Client: The target is an acyl carrier protein from Actinomycetes: MSRNEGNGDFDVNEEELRRSIASGDLEERKRLLQETIRTHAAALLSLSSIDEDSNFLELGLNSLSAIELTKNLMKITDMEIPLVTIVDHPTPAQLASHLAEEYDRASEGVTQ

The starting binder is a nanobody: EVQLVESGGGLVQAGGSLRLSCVASGITISNDIMAWYRQPPGNERDWVATIFDKYTLYADSVKGRFTVSRDNAKNTLYLQMNSLEPEDTATYYCWDTDNKIWGQGTLVTVSS

Predicted starting complex, target first:
């Protein structure tokens, strides 16, 4: 991470999102993750928007773009998100629900 | 009748700042997912930033330099652009994701 200004996080406004995901209930966590996924997936697909039920793999999200999507999601969740998760949950709604539930499980101290 | 009108573009030297405005009429944008896109000369439209609720997301190329915000009382979306680089030269467009409406764009030219 290059810091020519010396600020802590380069994602200052995204830190509020990160905090809200951590402190929110399951429903808020799903909502925030869904909008984040919709935004990044649309950008990676060169689209202005995608619907929450749009299958972004069918819309052409490739492996490099899928890796970039997981990277963006790991930044705000502090979860490890293997690429197979994207393949198994290829819509914003499915992926958001899965990640929100995994977040909840991880915060309960589950080791698996 | 329903429209988004951008303003604030112009010619600025590298390292300078500009603030873009997008005024909405015929709709209320306070609860909408709003975004800025830009189209460099001869290139496709690229995502810049998105705001939903109090949360903001940014393309990596503008993080730390650009800030999206809105003033609900004025029904206006803003993009504060600092530390401008020649690569930021583009026509900047306001996008309402919920109503699927583009503004007409405002040209930003950054000279070296």
């Amino acid at each position: 991470m290059s810091r020519n200004e010396g600020n802590g996080d380069f994602d200052v406004n995204e830190e509020e999102l990160r905090r809200s995901i951590a402190s929110g209930d399951l429903e808020e966590r799903k909502r925030l993750l869904q909008e984040t996924i919709r935004t990044h997936a649309a950008a990676l697909l060169s689209l202005s928007s995608i619907d929450e039920d749009s299958n972004f793999l069918e819309l052409g999200l490739n492996s490099l773009s899928a890796i970039e999507l997981t990277k963006n999601l790991m930044k705000i969740t502090d979860m490890e998100i293997p690429l197979v998760t994207i393949v198994d949950h290829p819509t914003p709604a499915q992926l958001a629900s899965h990640l929100a539930e995994e977040y909840d499980r991880a915060s309960e101290g589950v080791t698996q | 009748e329903v429209q988004l009108v951008e303003s604030g573009g112009g010619l600025v030297q590298a390292g300078g700042s500009l603030r873009l405005s997008c005024v909405a009429s015929g709709i209320t944008i306070s609860n909408d997912i709003m975004a800025w896109y830009r189209q460099p000369p001869g290139n496709e439209r690229d995502w810049v930033a998105t705001i939903f609720d109090k949360y903001t997301l940014y393309a990596d190329s503008v993080k730390g330099r650009f800030t999206v915000s809105r003033d609900n009382a004025k029904n206006t979306l803003y993009l504060q652009m600092n530390s401008l680089e020649p690569e930021d030269t583009a026509t900047y467009y306001c996008w309402d994701t919920d109503n699927k409406i583009w503004g007409q764009g405002t040209l930003v030219t950054v000279s070296s």

Where do they meet?

Consultant: On a mostly helical surface of the target. With residues numbered sequentially along each chain, not by an antibody scheme, the binder's CDR2 loop covers target Asn13, Glu16, Leu17 and Ser20, plus the stretch from Arg31 to Thr39. Framework Trp47 rests against target Thr39, His40 and Ala43. All structures and binding outcomes here come from computation, not measurement.

Client: What does Tyr55Gly in CDR2 do?

Consultant: The modelled interface improves, making this the best design so far. The tyrosine lies against target Glu16, Leu17, Ser20 and Leu32 and hydrogen-bonds to Ser20, whereas glycine only grazes the surface. The binder shifts: its Phe52 reaches target Leu17, and its Ile33 and Asn31 backbone engage target Arg31. Some contacts go, including binder Asp53's salt bridge to that arginine. Removing the ring probably allows a better overall fit.

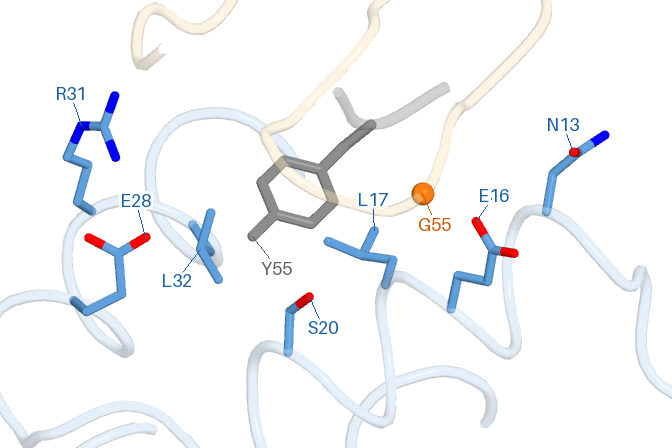
Tyr55Gly, with the old residue gray, the new one orange, and target residues including Glu16, Leu17, Ser20 and Leu32 blue. The close-ups each come from a single predicted structure, whose polar contacts are dashed; some don't hold up in repeat predictions, and the text doesn't count them.

Client: Building on that, what about Thr97Asp in CDR3?

Consultant: It is strongly disfavored by the calculation, which finds no reliable bound arrangement. The threonine sits against target Glu35, so aspartate would likely bring two negative charges together.

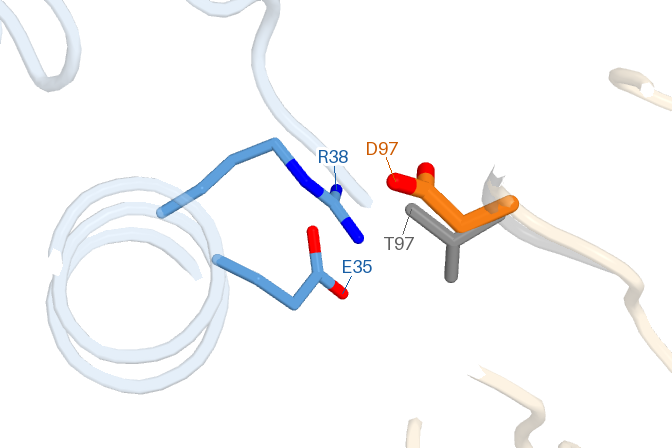
Thr97Asp, overlaid on the earlier pose, beside target Glu35 and Arg38.

Client: And Thr56Val in CDR2?

Consultant: Predicted affinity is essentially unchanged, and threonine stays. Valine has a similar shape and keeps both the packing and the backbone-to-backbone hydrogen bond with target Asn13. It loses the hydroxyl's bond to that residue, which apparently contributes little.

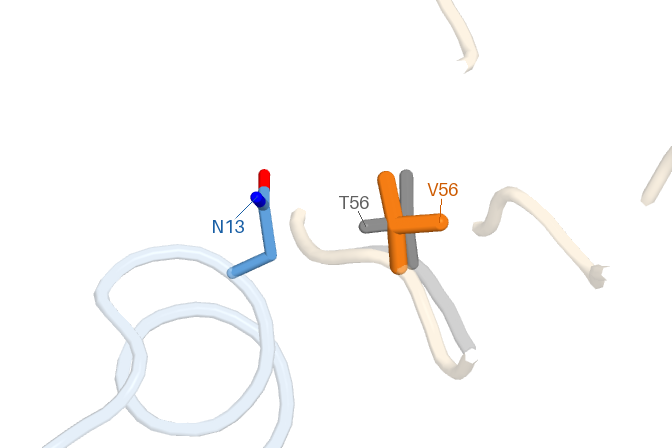
Thr56Val beside target Asn13.

Client: Suppose a candidate combines Ile33Gln in CDR1, Phe52Lys in CDR2 and Asp98Gln in CDR3.

Consultant: It underperforms badly in silico, with no dependable placement. Beforehand, Ile33 contacts target Arg31 and Glu35, Phe52 covers target Leu17, Leu32 and Glu35, and Asp98 forms a salt bridge with target Arg31. Making two hydrophobic residues polar and removing a paired charge could each hurt, but their effects cannot be separated.

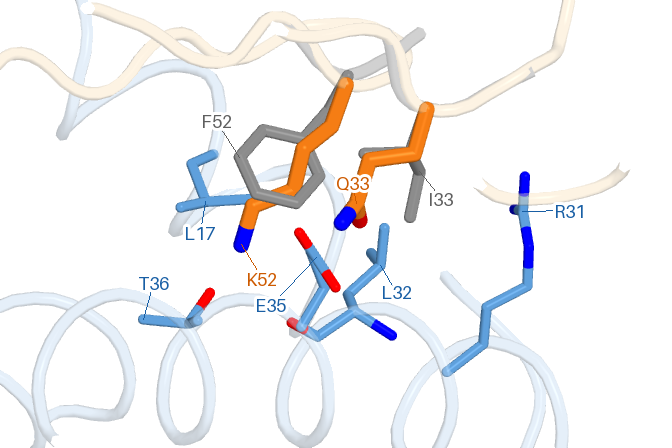
Phe52Lys and Ile33Gln, overlaid on the earlier pose, near target Leu17, Arg31, Leu32 and Glu35.

Client: How does Thr97Ala fare?

Consultant: Predicted affinity rises, and alanine joins Gly55 in the best design so far. It still touches target Glu35, while binder Phe52 loses its contact with that glutamate. The contacts do not explain the gain, though a smaller side chain may fit more easily.

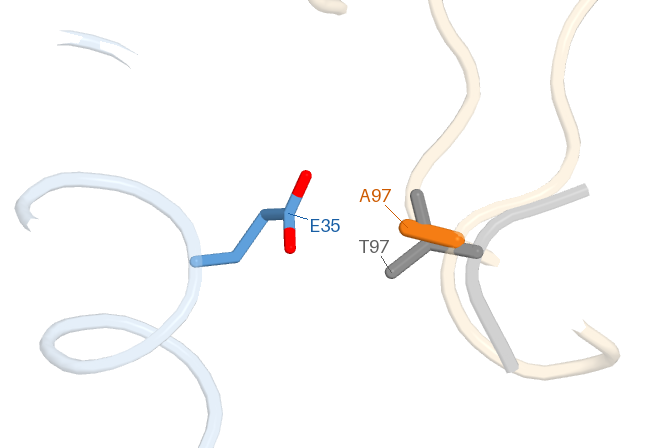
Thr97Ala beside target Glu35.

Client: What happens with Gly55Tyr at this point?

Consultant: The modelled interface deteriorates sharply. In the best design so far, the glycine backbone hydrogen-bonds to target Glu16; with tyrosine restored, no convincing complex emerges. The shifted binder may leave too little room for a ring.

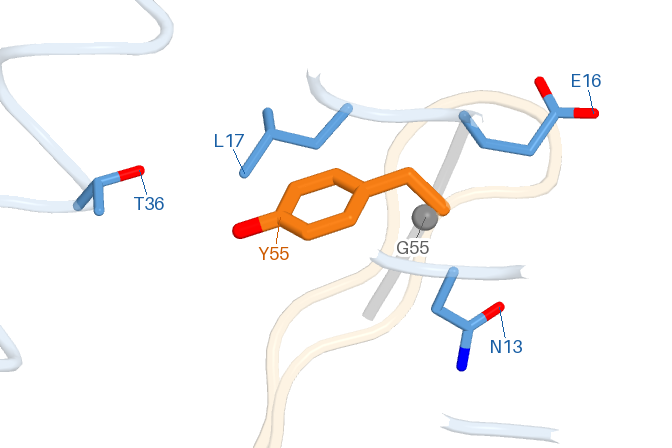
Gly55Tyr near target Asn13, Glu16, Leu17 and Thr36.

Client: And Ile33Val?

Consultant: Predicted affinity falls steeply. Isoleucine spans target Arg31, Leu32 and Glu35, and the valine candidate cannot be placed with confidence. Even charged side chains offer carbon stems to pack against, and valine, one carbon smaller, may not reach them all.

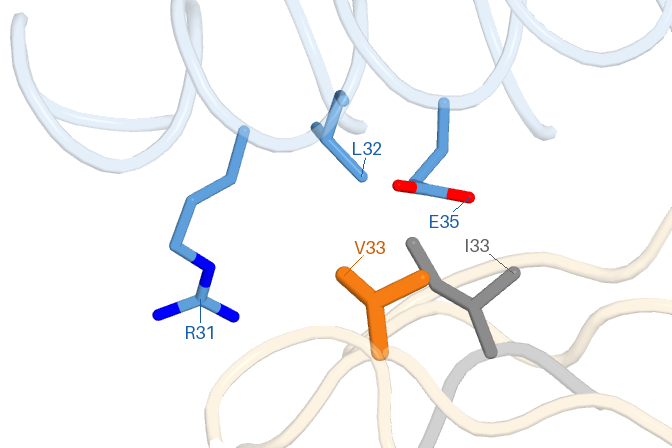
Ile33Val near target Arg31, Leu32 and Glu35.

Client: What about Leu57Asn in CDR2?

Consultant: The calculation heavily disfavors it and leaves the binding mode uncertain. Leucine nestles against target Glu14 and Leu17. Asparagine is comparable in size but polar, so it probably makes a poor partner for the target's leucine.

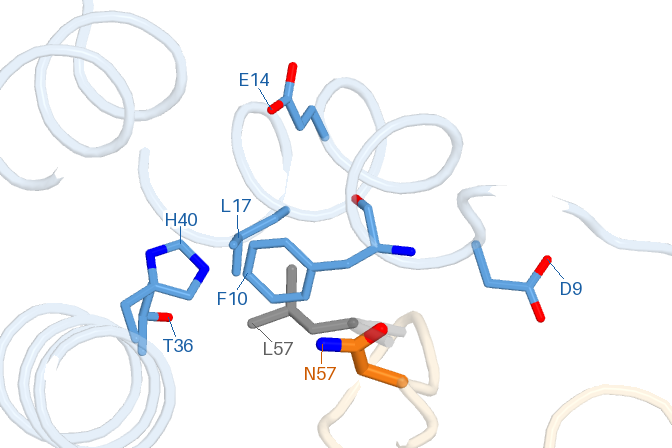
Leu57Asn with target residues including Glu14, Leu17, Thr36 and His40.

Client: How about Asn31Lys in CDR1, together with Thr56Ser and Ala97Ser?

Consultant: This candidate outperforms the best design so far by a wide margin in silico, and all three mutations carry forward. Binder Lys31 keeps the backbone hydrogen bond to target Arg31, and Ser56 keeps threonine's contacts with target Asn13. Ser97 adds a hydrogen bond to target Glu35, while framework Lys63 regains a salt bridge with target Glu14. A small hydroxyl donor suits a carboxylate, but no single mutation can take the credit.

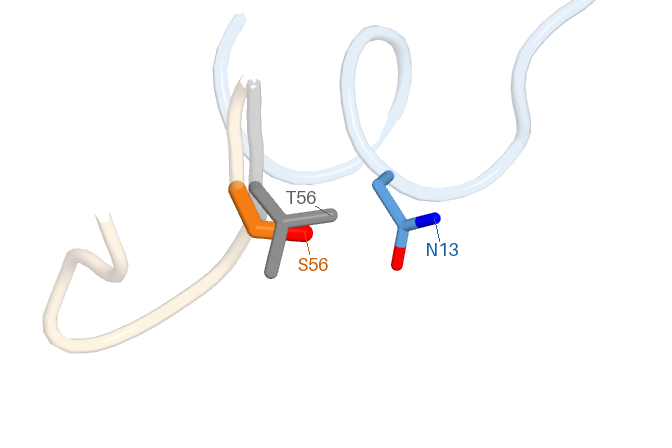
Thr56Ser beside target Asn13.

Client: What does Gly55Tyr do in this background?

Consultant: Predicted affinity falls, so glycine stays. Tyrosine recovers its original contacts with target Glu16, Leu17, Ser20 and Leu32, and the binder shifts, restoring framework contacts with target Ala43 and Ser48. However, binder Lys31 and Ile33 lose their hold on target Arg31, and Phe52 leaves target Leu32. The tyrosine's own contacts seem to be worth less than what its neighbors give up.

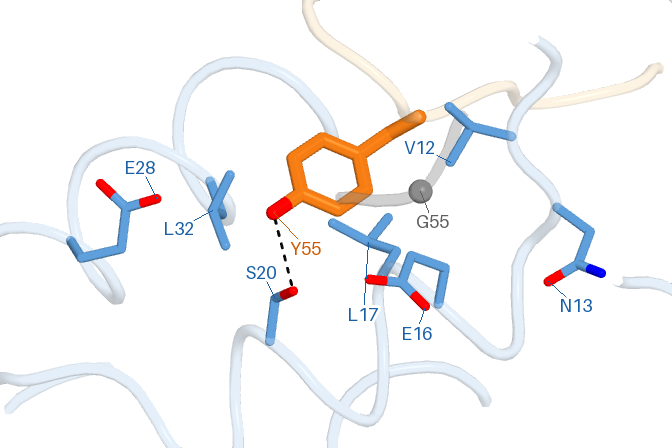
Gly55Tyr with target residues including Glu16, Leu17, Ser20 and Leu32.

Client: And Ile33Val in the same background?

Consultant: The modelled interface deteriorates greatly. Valine still touches target Glu35 but loses isoleucine's contact with target Arg31. That supports the idea that this position needs enough reach to span both residues, a helical turn apart.

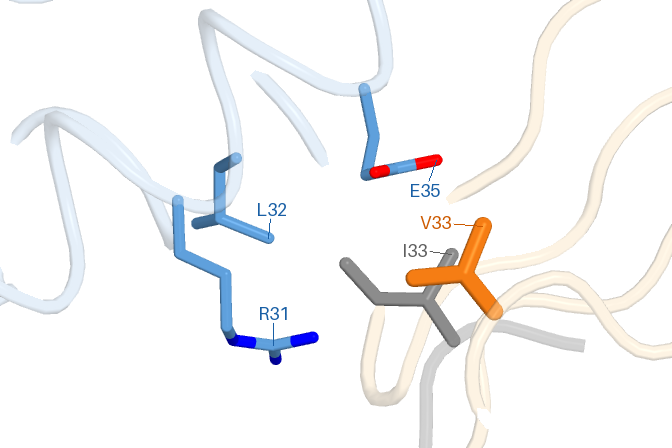
Ile33Val beside target Arg31, Leu32 and Glu35.

Client: What of Phe52Met, Ser56Ile and Asp98Ser together?

Consultant: They are strongly disfavored by the calculation, and no trustworthy pose results. The candidate gives up the aromatic ring on target Leu17 and Leu32, the hydroxyl bonded to target Asn13, and the charge paired with target Arg31. Any or all of these losses could be responsible.

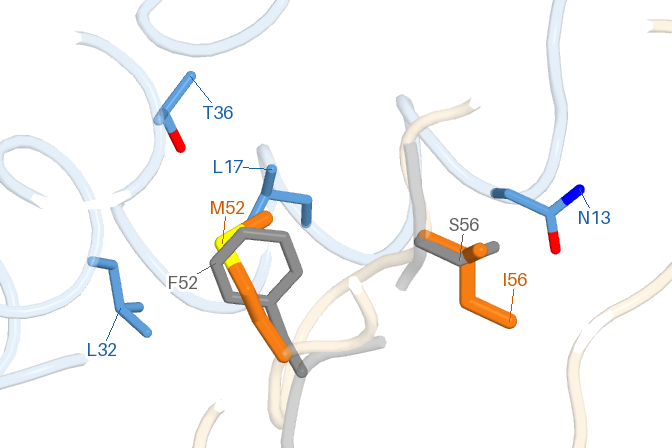
Phe52Met and Ser56Ile, overlaid on the earlier pose, near target Asn13, Leu17, Leu32 and Thr36.

Client: How does Ser56Phe do alone?

Consultant: It underperforms severely in silico. Phenylalanine still touches target Asn13, but both the side-chain and backbone hydrogen bonds disappear. Binder Leu57 also loses target Glu14, and Ser97 no longer packs against target Glu35. The bulky ring probably pushes the loop away from its backbone partner.

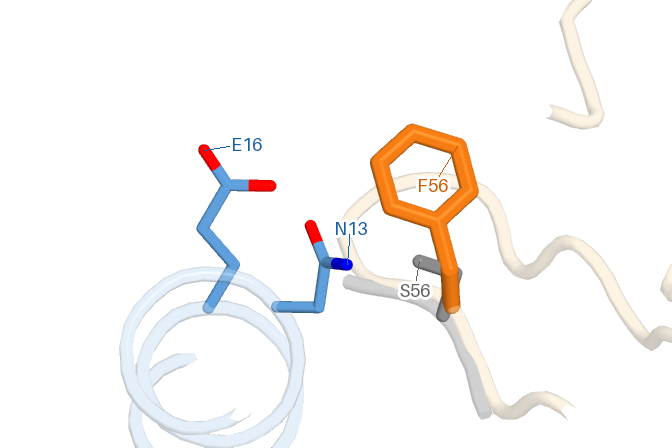
Ser56Phe beside target Asn13 and Glu16.

Client: And Phe52His?

Consultant: There is a large fall in predicted affinity, and the binder has no well-defined position. Histidine keeps a flat ring but is smaller and more polar, which likely suits target Leu17 and Leu32 much less than phenylalanine does.

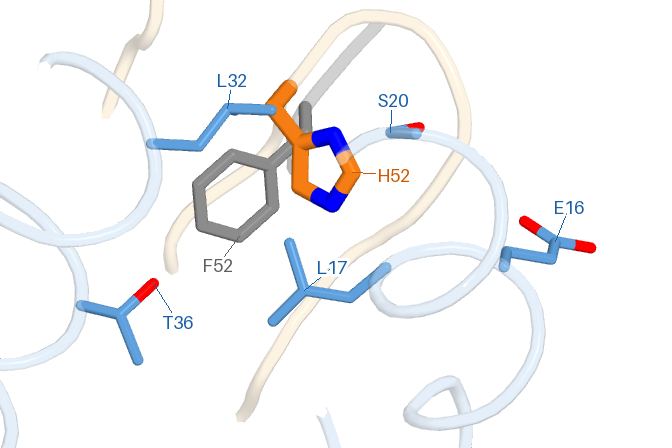
Phe52His with target residues including Leu17, Leu32 and Thr36.

Client: What about Ser56Ala?

Consultant: The modelled interface holds about level, and serine is retained. Alanine loses the side-chain hydrogen bond to target Asn13 while preserving the backbone bond and packing. As with valine, the hydroxyl looks dispensable so long as the backbones stay paired.

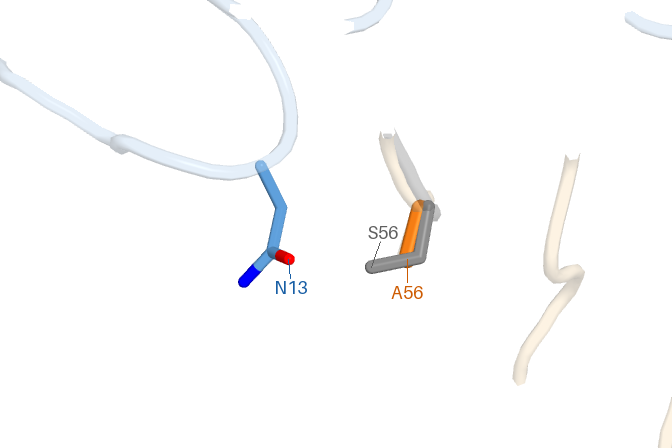
Ser56Ala beside target Asn13.

Client: What does Gly55Leu give?

Consultant: A candidate that greatly underperforms in silico, without a credible docked structure. Glycine only skims target Asn13, Glu16 and Leu17, but that need not mean there is space to fill. Taken with tyrosine, leucine suggests that bulk here obstructs the loop's approach, or that the loop needs glycine's flexibility.

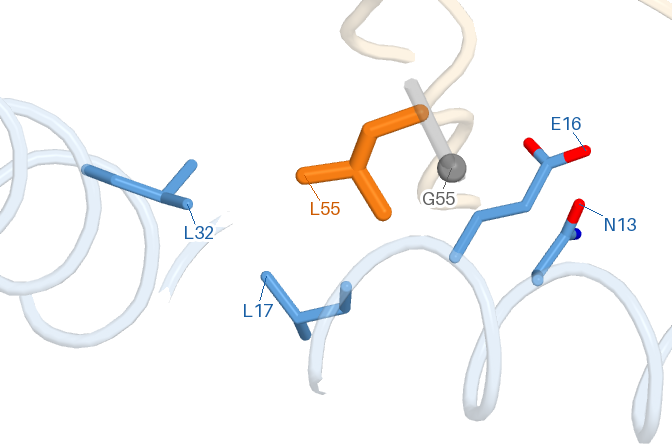
Gly55Leu near target Asn13, Glu16, Leu17 and Leu32.

Client: And Thr50Val in CDR2?

Consultant: Predicted affinity falls sharply, and the placement becomes unreliable. Threonine makes only glancing contact with target Thr39, and valine is nearly the same shape, so the contacts do not account for this. The hydroxyl might support the binder's own structure, but that is conjecture.

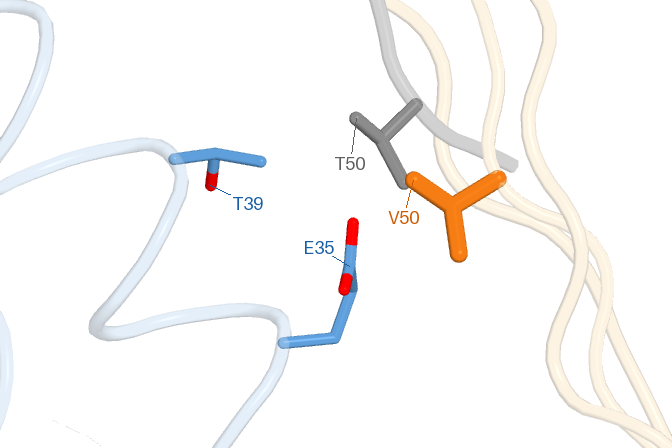
Thr50Val near target Glu35 and Thr39.

Client: How about Asp32Tyr in CDR1?

Consultant: It is disfavored by the calculation. Both side chains merely brush target Arg31, and binder Phe52 even gains a contact with target Glu35, so the cause is unclear. Aspartate may offer a longer-range attraction to the arginine that tyrosine lacks.

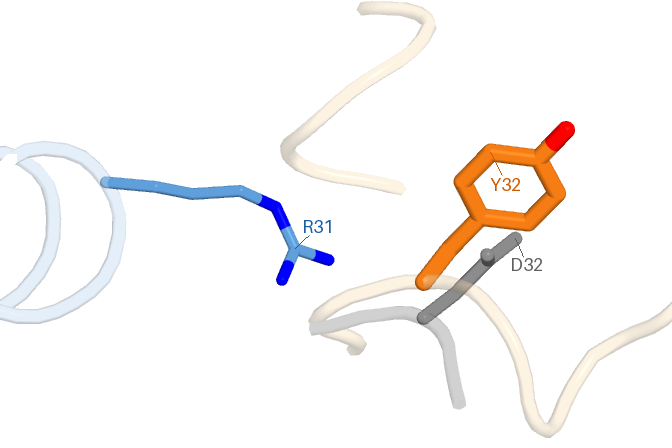
Asp32Tyr beside target Arg31.

Client: What happens with Phe52Glu?

Consultant: The modelled interface deteriorates drastically, leaving no clear binding mode. The mutation would put a carboxylate where the ring covers target Leu17 and Leu32, and burying a charge against leucines is likely to be costly.

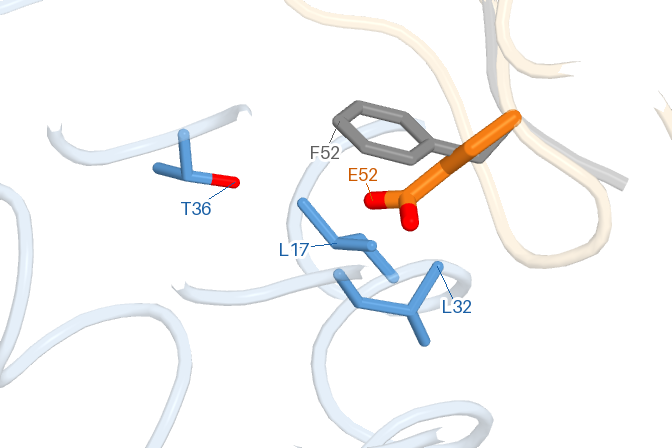
Phe52Glu, overlaid on the earlier pose, near target Leu17, Leu32 and Thr36.

Client: Which design comes out best overall?

Consultant: The one carrying Asn31Lys, Tyr55Gly, Thr56Ser and Thr97Ser. Its predicted affinity is far above the starting design's, and its interface is modelled with confidence. Its sequence is: EVQLVESGGGLVQAGGSLRLSCVASGITISKDIMAWYRQPPGNERDWVATIFDKGSLYADSVKGRFTVSRDNAKNTLYLQMNSLEPEDTATYYCWDSDNKIWGQGTLVTVSS

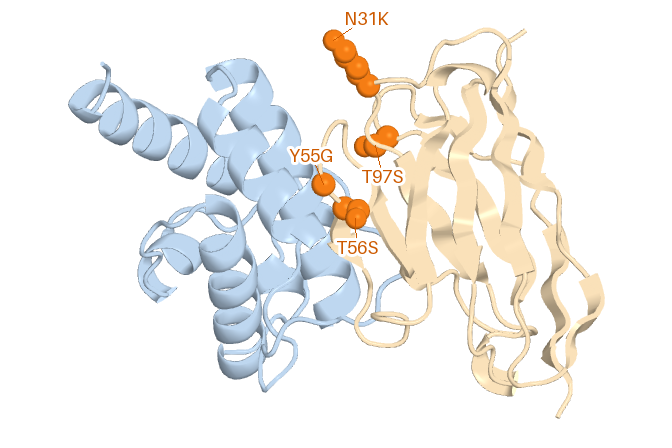
The whole final complex, with the target pale blue, the binder pale orange, and side chains that differ from the start as orange spheres.

Client: So what does this target want from a binder?

Consultant: The predictions favor a hydrophobic center: binder Phe52 on target Leu17 and Leu32, binder Leu57 on target Glu14, Leu17 and Thr36, and binder Ile33 reaching across target Arg31 and Glu35. Beside it, they favor glycine at binder position 55 and a compact residue at 56 that preserves the backbone bond to target Asn13. Position 97, facing target Glu35, does best when small and uncharged, with serine offering a hydrogen bond.

Around that center, the favored model pairs binder Asp98, Lys63 and Lys100 with target Arg31, Glu14 and Glu52, respectively, and rests binder Trp47 on target Thr39 and His40, though no candidate isolates these contributions. On the binder, the predictions argue against bulk at 55 or 56, polar replacements at 52 or 57, a shorter side chain at 33 and a negative charge at 97. They also favor keeping Thr50 and Asp32, however lightly those touch the target.